# Interface swaps in an antibody Fv against UPF0248 protein H5T49_04415

The target is UPF0248 protein H5T49_04415 from Candidatus Hadarchaeia.

Target sequence: MGAREVLNKIKWGGREKLDDVKITIVHRGAPGNRREISGKDIIELGPGFLKVMMPEGETYIPYHRITRIEVCGNLRYEKKSRTPTHRS

Starting Fv: VH: EVQLVQSGAEVKKPGASVKVSCKASGYTDNYYPMHWVRQAPGQGLEWIGYILLYSLRTTYARKFQGRVTMTADTSTSTVYMELSSLRSEDTAVYYCARAYDFGILYFDYWGQGTLVTVSS VL: DVQVTQSPSSLSASVGDRVTITCRSSQSVTYNGKPSMLSWYLHKPGKAPQLLIYEGSKRASGVPDRFSGSGSGTDFTLTISSLQPEDFATYYCQQSFFSPYTFGQGTKVEIK

Computed backbone of the complex, before any changes:
């Protein structure tokens, strides 16, 4: 299930609200190359992109840049990596 | 079913302000953006801006920057649009509008419209 | 700002005619081959606008199948396959990819 489908399912799931959602994206130049987006700032779940309100204005995030989705701290989506995930 | 009910018609003089309300009913969440659109007599539809109901962030068309303010009261599911320094060309029907599903940015719910007349 | 231009500005047609209205945006409103961020509305005097088509080609709930939308990128078409008496109205396209979310200037459809 892709990131868009997970966000849609959260919206239609009844007891969970998008304002409880934290979305982590790949963001070059940020600490750890990650940036967090609150569900409160979602403008649109568009075709192929998440449209969000950022301090710099309306920003389009391709769904493939979403790496994690959490609801009230509980992981609901994590993007699979092409690199091994279990290195000692 | 979602309904958007707007405040009644207003008559204003040039230089005044008008504040139009839009109350949503028939649903419990306030997470979707509320947009405002107007139509002056003999003219097409004109997008004014939106407010995100939870973060209260706004985006306005450049034409209205500095004259429009959108606010919300989420406890009553009501959004307000205030337009200041009114001119005769601001005479129009003002609509609030929103999408049913914020994953699709199109307006399938509209208020009934509020006529604002600006005359001396 | 993205400019959105409709053609024609007005037309006259008879009941049963096929009607075609075009909409052109100054920039693509389609993201990487995904459905387009373009919608069509019907507007009659004294009533709120009514959504007909969204995402370029998807028919809104309750809209008769004589209405269809097509196109991508910058060029879009609304087609009414067999015009009915209730279809005389002004039609607007709107792009919703780039803020401000611009409407076309409208196309008035008059019945002969």
């Amino acid at each position: 299930m892709g990131a868009r489908e997970v966000l849609n399912k959260i919206k239609w799931g009844g007891r969970e609200k998008l304002d409880d959602v934290k979305i982590t994206i790949v963001h070059r130049g940020a600490p750890g190359n990650r940036r967090e987006i609150s569900g409160k700032d979602i403008i649109e779940l568009g075709p192929g992109f998440l449209k969000v309100m950022m301090p710099e204005g309306e920003t389009y995030i391709p769904y493939h840049r979403i790496t994690r989705i959490e609801v009230c701290g509980n992981l609901r989506y994590e993007k699979k990596s092409r690199t091994p995930t279990h290195r000692s | 079913e979602v309904q958007l009910v707007q405040s009644g018609a207003e008559v204003k003089k040039p230089g005044a302000s008008v504040k139009v309300s839009c109350k949503a009913s028939g649903y419990t969440d306030n997470y979707y953006p509320m947009h405002w659109v107007r139509q002056a007599p003999g003219q097409g539809l004109e997008w004014i801006g939106y407010i995100l109901l939870y973060s209260l962030r706004t985006t306005y068309a450049r034409k209205f920057q500095g004259r429009v303010t959108m606010t919300a009261d989420t406890s009553t599911s009501t959004v307000y649009m205030e337009l200041s320094s009114l001119r005769s060309e601001d005479t129009a029907v003002y609509y609030c509008a929103r999408a049913y599903d914020f994953g699709i940015l199109y307006f399938d719910y509209w208020g009934q419209g509020t006529l604002v007349t600006v005359s001396s | 700002d993205v400019q959105v231009t409709q053609s024609p500005s007005s037309l006259s047609a008879s009941v049963g005619d096929r009607v075609t209205i075009t909409c052109r945006s100054s920039q693509s409103v389609t993201y990487n081959g995904k459905p387009s961020m373009l919608s069509w509305y019907l507007h009659k005097p004294g009533k709120a606008p009514q959504l007909l088509i969204y995402e370029g080609s998807k028919r809104a709930s309750g809209v008769p199948d004589r209405f269809s939308g097509s196109g991508s990128g910058t060029d879009f078409t609304l087609t009414i396959s067999s015009l009915q008496p209730e279809d005389f109205a002004t039609y607007y396209c709107q792009q919703s990819f780039f803020s401000p979310y611009t409407f076309g200037q409208g196309t008035k459809v008059e019945i002969k």

Every structure and outcome here comes from computation, with nothing measured in an experiment.

## Mutant 1: K to Q at position L:34

L:K34 rests against target P47 and G48. (H: and L: mark the antibody's heavy and light chains, each numbered sequentially; target residues have no prefix.) With glutamine, predicted binding is weaker, and the starting Fv remains the current lead. No reliable complex emerges, but lysine's flexible stem may fit this loop better.

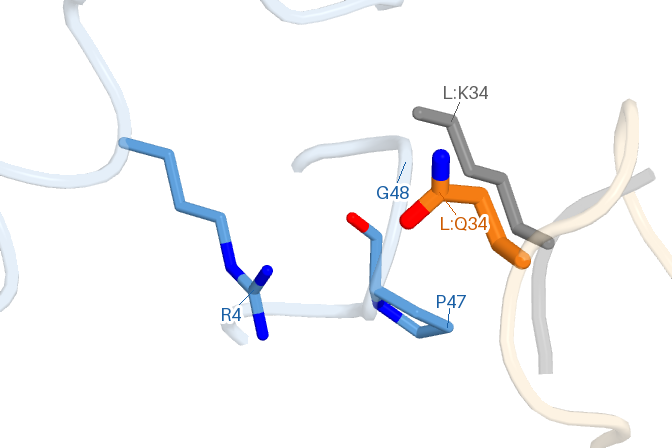
K to Q at position L:34, with the old side chain gray, the new one orange, and target R4, P47 and G48 blue. Each close-up shows one of several predicted models, with close polar atoms joined by dashes; the text follows the consensus of the predictions, so the two can differ.

## Mutant 2: S to T at position L:99

L:S99 grazes E58. Threonine is strongly disfavored by the calculation and is dropped. Its contacts are uncertain, though the site may lack room for an extra methyl group.

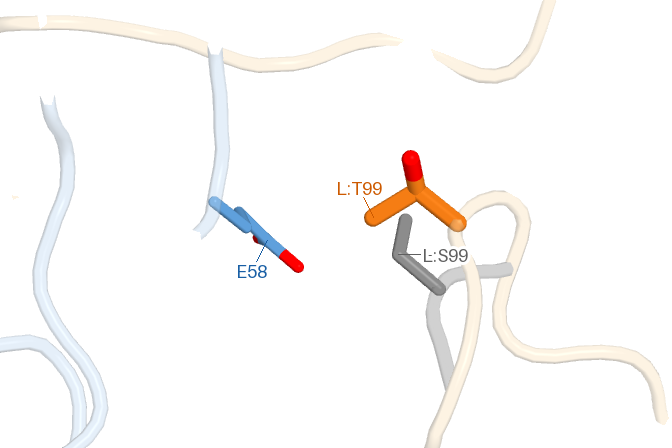
S to T at position L:99, beside target E58.

## Mutant 3: Y to L at position H:54

H:Y54, in CDR-H2, lies against D19 and K40. The swap is predicted to be helpful, and this mutant becomes the current lead. Leucine keeps K40 and trades D19 for L18, probably a better partner for a nonpolar side chain.

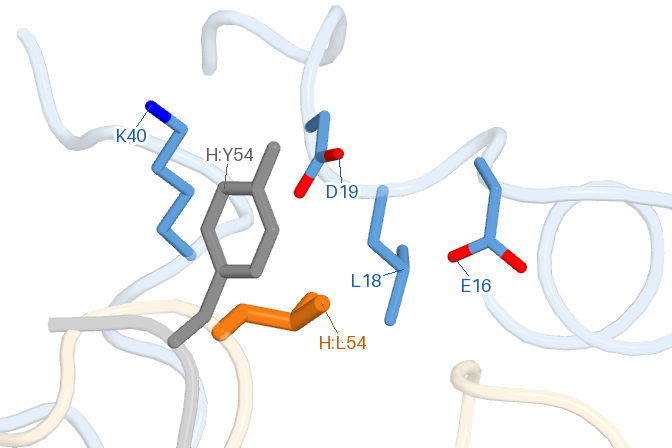
Y to L at position H:54, with target L18, D19 and K40.

## Mutant 4: Y to K at position L:101

L:Y101 hydrogen-bonds to K51 and E58. Predicted binding weakens, so tyrosine stays. Lysine forms a salt bridge with E44 but sits near the like charge of K51, which loses its hydrogen bonds to the L:S96 and L:F97 backbones. These costs seem to outweigh the gains.

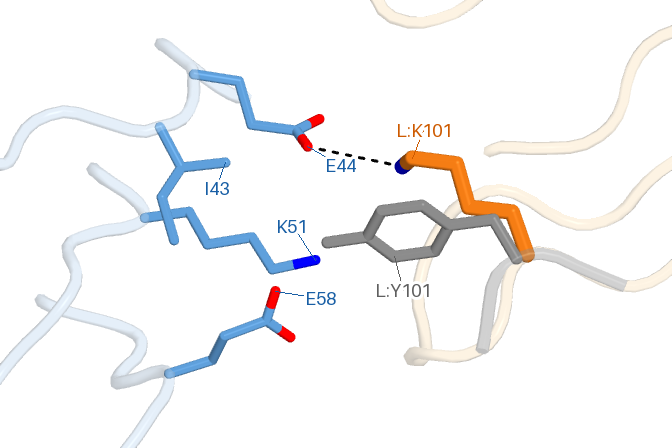
Y to K at position L:101, with target E44, K51 and E58.

## Mutant 5: T to Q at position H:59 and S to K at position L:99

H:T59 brushes M53 and E58, while L:S99 lightly touches E58. The pair is predicted to be very harmful and is discarded. The model finds no dependable arrangement; crowding is plausible, but neither swap can be blamed alone.

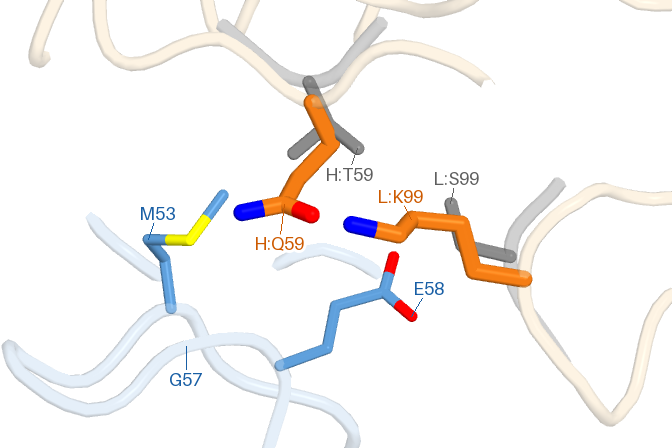
T to Q at position H:59 and S to K at position L:99, near target M53 and E58.

## Mutant 6: S to Q at position H:55 and F to K at position H:102

In the current lead, H:S55 contacts K40 and hydrogen-bonds to D41, and H:F102 skims the helical residues N8 and K11. The calculation heavily disfavors the pair, and neither is kept. With the binding mode unresolved, either a lost hydrogen bond or an ill-placed charge could be responsible.

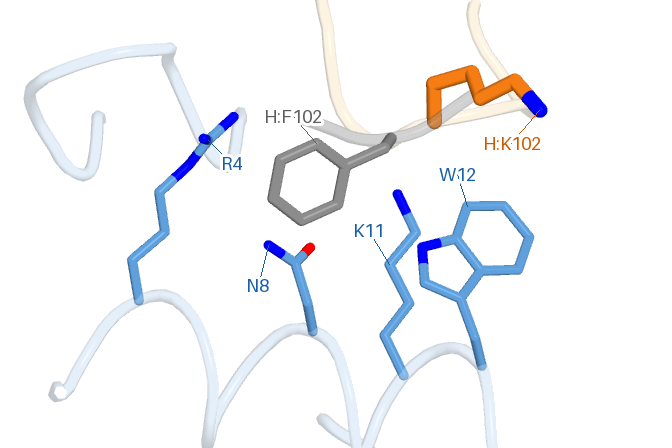
F to K at position H:102, with target N8, K11 and W12.

## Mutant 7: R to S at position H:57

H:R57 forms a salt bridge with D41, lies along M53 and hydrogen-bonds to its backbone. Predicted binding is much weaker with serine, so arginine remains. The mutant cannot be placed confidently, but a short, neutral side chain is unlikely to replace those interactions.

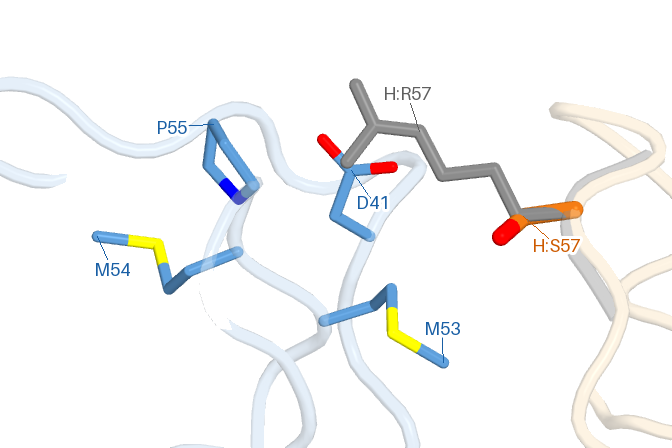
R to S at position H:57, overlaid on the current lead's pose near target D41 and M53.

## Mutant 8: Y to D at position H:50

H:Y50 sits against the strand residues I43, M53 and E58, hydrogen-bonding to the last. Aspartate is sharply disfavored by the calculation and is set aside. No trustworthy structure results; the swap probably sacrifices ring packing and brings negative charge toward E58.

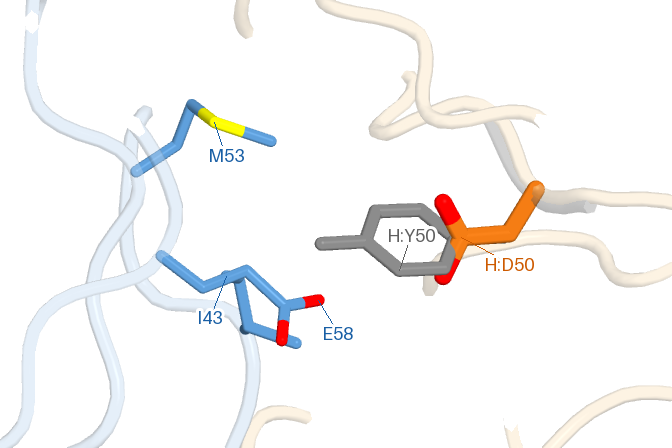
Y to D at position H:50, overlaid on the current lead's pose near target I43, M53 and E58.

## Mutant 9: K to R at position L:34

L:K34 still leans on P47 and G48. Arginine makes predicted binding far weaker, and the current lead stands. Its placement is uncertain, but positive charge alone appears insufficient. Since glutamine also loses ground, lysine's shape may matter.

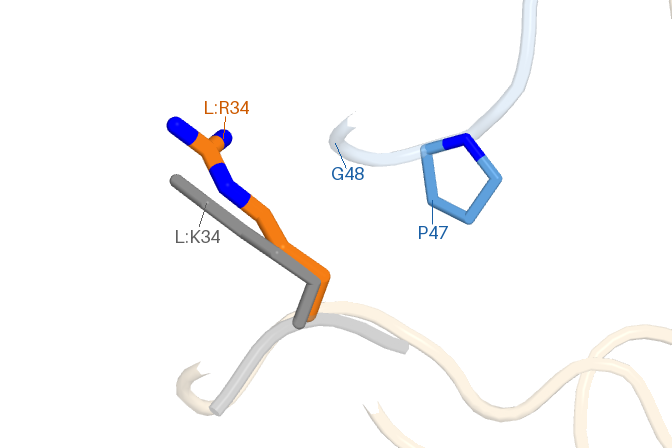
K to R at position L:34, beside target P47 and G48.

## Mutant 10: G to L at position H:103

H:G103, in CDR-H3, shares a backbone hydrogen bond with G46. Leucine is predicted to do substantial harm and is not adopted. Its contacts are unresolved, but backbones this close may leave no space for a side chain.

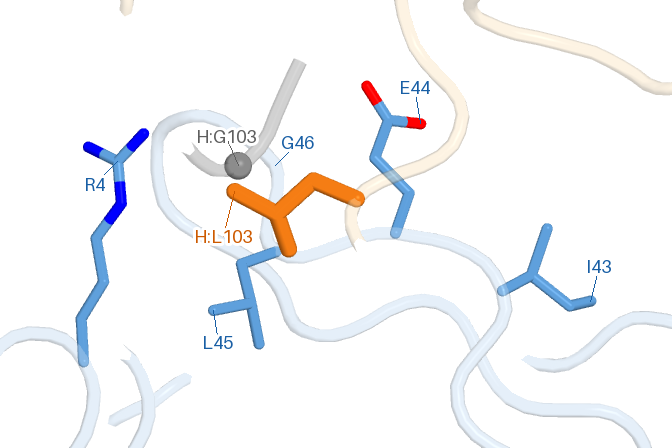
G to L at position H:103, overlaid on the current lead's pose near target E44, L45 and G46.

## Mutant 11: Y to E at position L:31

L:Y31 covers G48 and F49. Predicted binding falls steeply, so tyrosine is retained. The model settles on no clear complex, but a carboxylate presumably suits this nonpolar patch poorly.

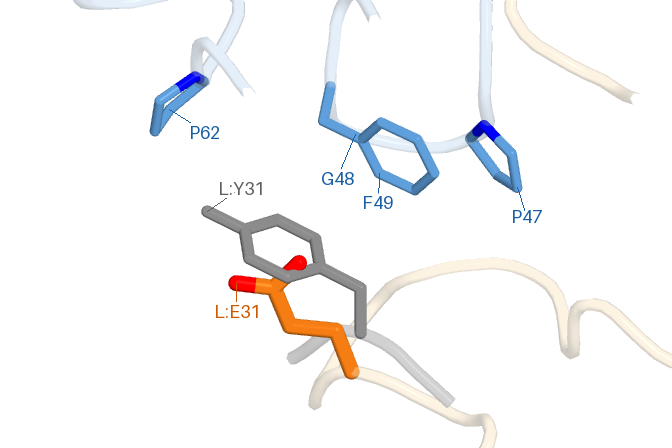
Y to E at position L:31, overlaid on the current lead's pose near target G48, F49 and P62.

## Mutant 12: P to T at position H:33 and I to P at position H:104

H:P33 just reaches I43, and H:I104 makes glancing contact with R4, E44 and L45. The calculation strongly disfavors the combination, leaving the current lead unchanged. There is no reliable geometry to interpret, though removing one proline and adding another could reshape both loops.

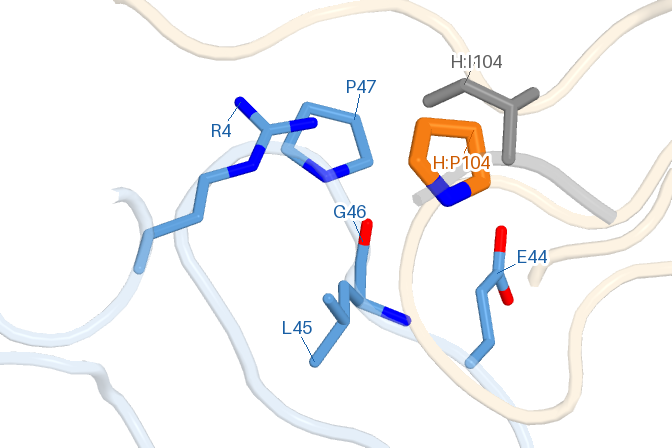
I to P at position H:104, overlaid on the current lead's pose near target R4, E44 and L45.

## Mutant 13: D to I at position H:101

In the current lead, H:D101 only grazes K11. Predicted binding is stronger, and the swap is carried forward. Isoleucine has no consistent target partner in this mutant, so contacts do not explain the gain.

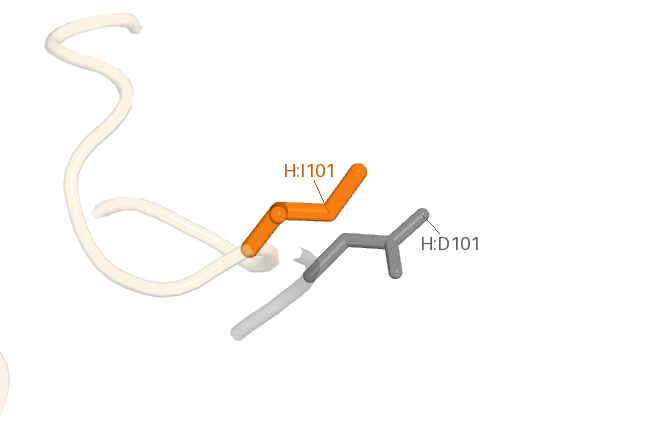
D to I at position H:101, with no target residue close enough to draw.

## Mutant 14: I to P at position H:104 and F to Q at position L:98

H:I104 brushes E44 and L45, and L:F98 skims Y60. This pair is strongly favored by the calculation and joins the current lead.

Both new residues make only light contact, H:P104 with E44 and L:Q98 with K51 and E58. Elsewhere, H:I101 now nestles against I42 and I43, and H:R57 against D41. H:Y50 loses packing with E58, H:L52 with I43, and H:G103 gives up a backbone bond to L45. The gain may come from reseating CDR-H3, but neither swap can be credited alone.

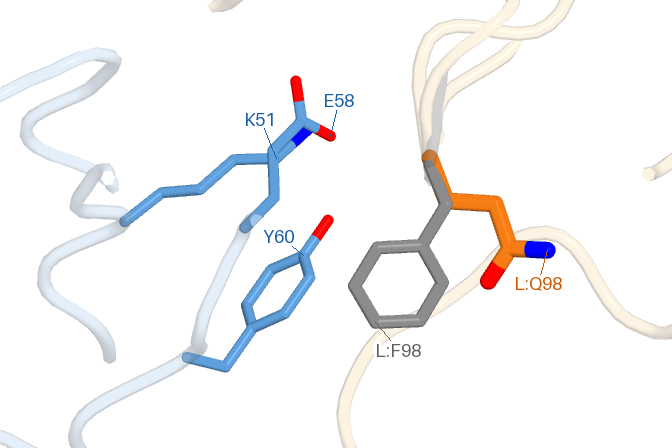
F to Q at position L:98, with target K51, E58 and Y60.

## Mutant 15: P to T at position H:33

H:P33 lightly touches I43. Threonine is predicted to help and is kept. It touches I43 just as lightly, while H:G103 regains its bond to L45 and H:L52 trades M53 for I42. D41 loses its hydrogen bond with H:S55 and its packing with H:R57.

The benefit therefore looks indirect. Both swaps of mutant 12 are now present, suggesting that their effect depends on H:I101, L:Q98 or both.

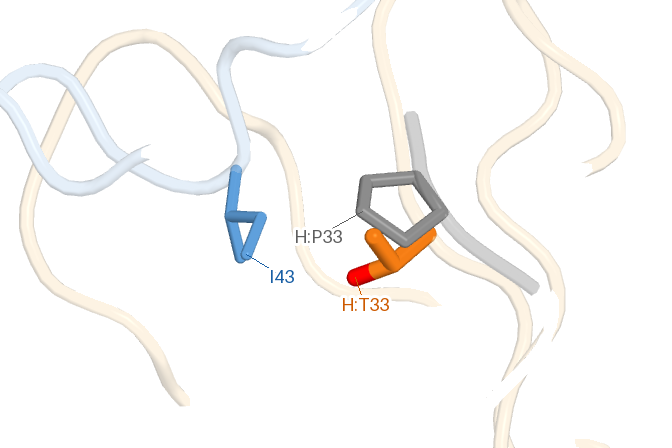
P to T at position H:33, beside target I43.

## Mutant 16: Y to I at position L:31

L:Y31 now rests on F49, Y60 and P62. The swap is predicted to be harmless but offers no clear gain, so tyrosine stays. Isoleucine keeps F49 and Y60, L:K34 gains packing with G48, and L:F97 loses packing with Y60. Taken with the glutamate result, this suggests that nonpolar surface matters more here than a ring.

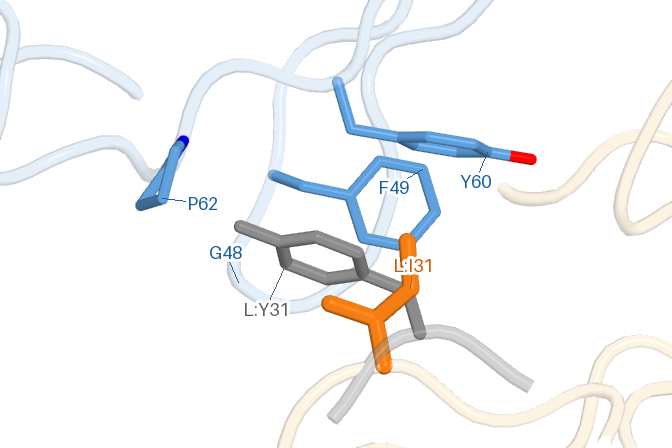
Y to I at position L:31, with target F49, Y60 and P62.

## The resulting design and what the target prefers

Mutant 15 is the best overall, with predicted binding far stronger than at the start. Its new residues are H:T33, H:L54, H:I101, H:P104 and L:Q98.

Final Fv: VH: EVQLVQSGAEVKKPGASVKVSCKASGYTDNYYTMHWVRQAPGQGLEWIGYILLLSLRTTYARKFQGRVTMTADTSTSTVYMELSSLRSEDTAVYYCARAYIFGPLYFDYWGQGTLVTVSS VL: DVQVTQSPSSLSASVGDRVTITCRSSQSVTYNGKPSMLSWYLHKPGKAPQLLIYEGSKRASGVPDRFSGSGSGTDFTLTISSLQPEDFATYYCQQSFQSPYTFGQGTKVEIK

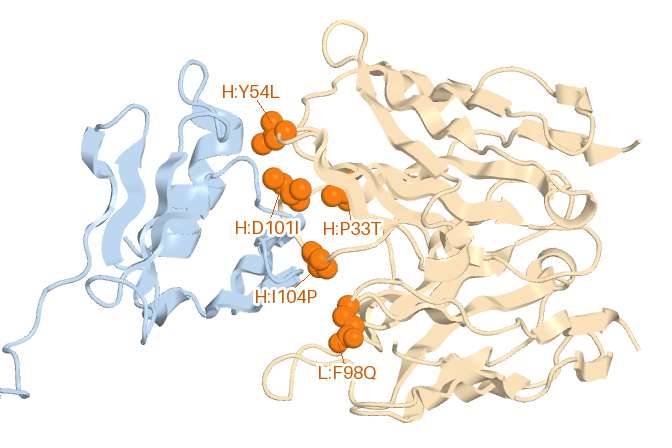
The final complex, with the target pale blue, the binder pale orange and the side chains that differ from the start as orange spheres.

The predictions favor nonpolar side chains over two patches. In the confidently modelled final complex, H:L52, H:L54, H:I101 and H:F102 together cover L18, I42, I43 and L45, while L:Y31, L:M37 and L:F97 gather around F49 and Y60. The backbones of H:I101 and H:G103 bond to that of L45, and glycine is preferred over leucine at H:103.

For the target's charged residues, the predictions favor well-placed polar partners: the long, positive H:R57 for D41, tyrosine at H:50 and L:101 for E58 (the latter also serving K51), and a small serine at L:99. They argue against acidic residues at H:50 or L:31, positive charge beside K51, extra bulk at L:99, and glutamine or arginine in place of L:K34. Proline swaps are best judged in the sequence that will carry them, since their predicted effect can change with the surrounding loops.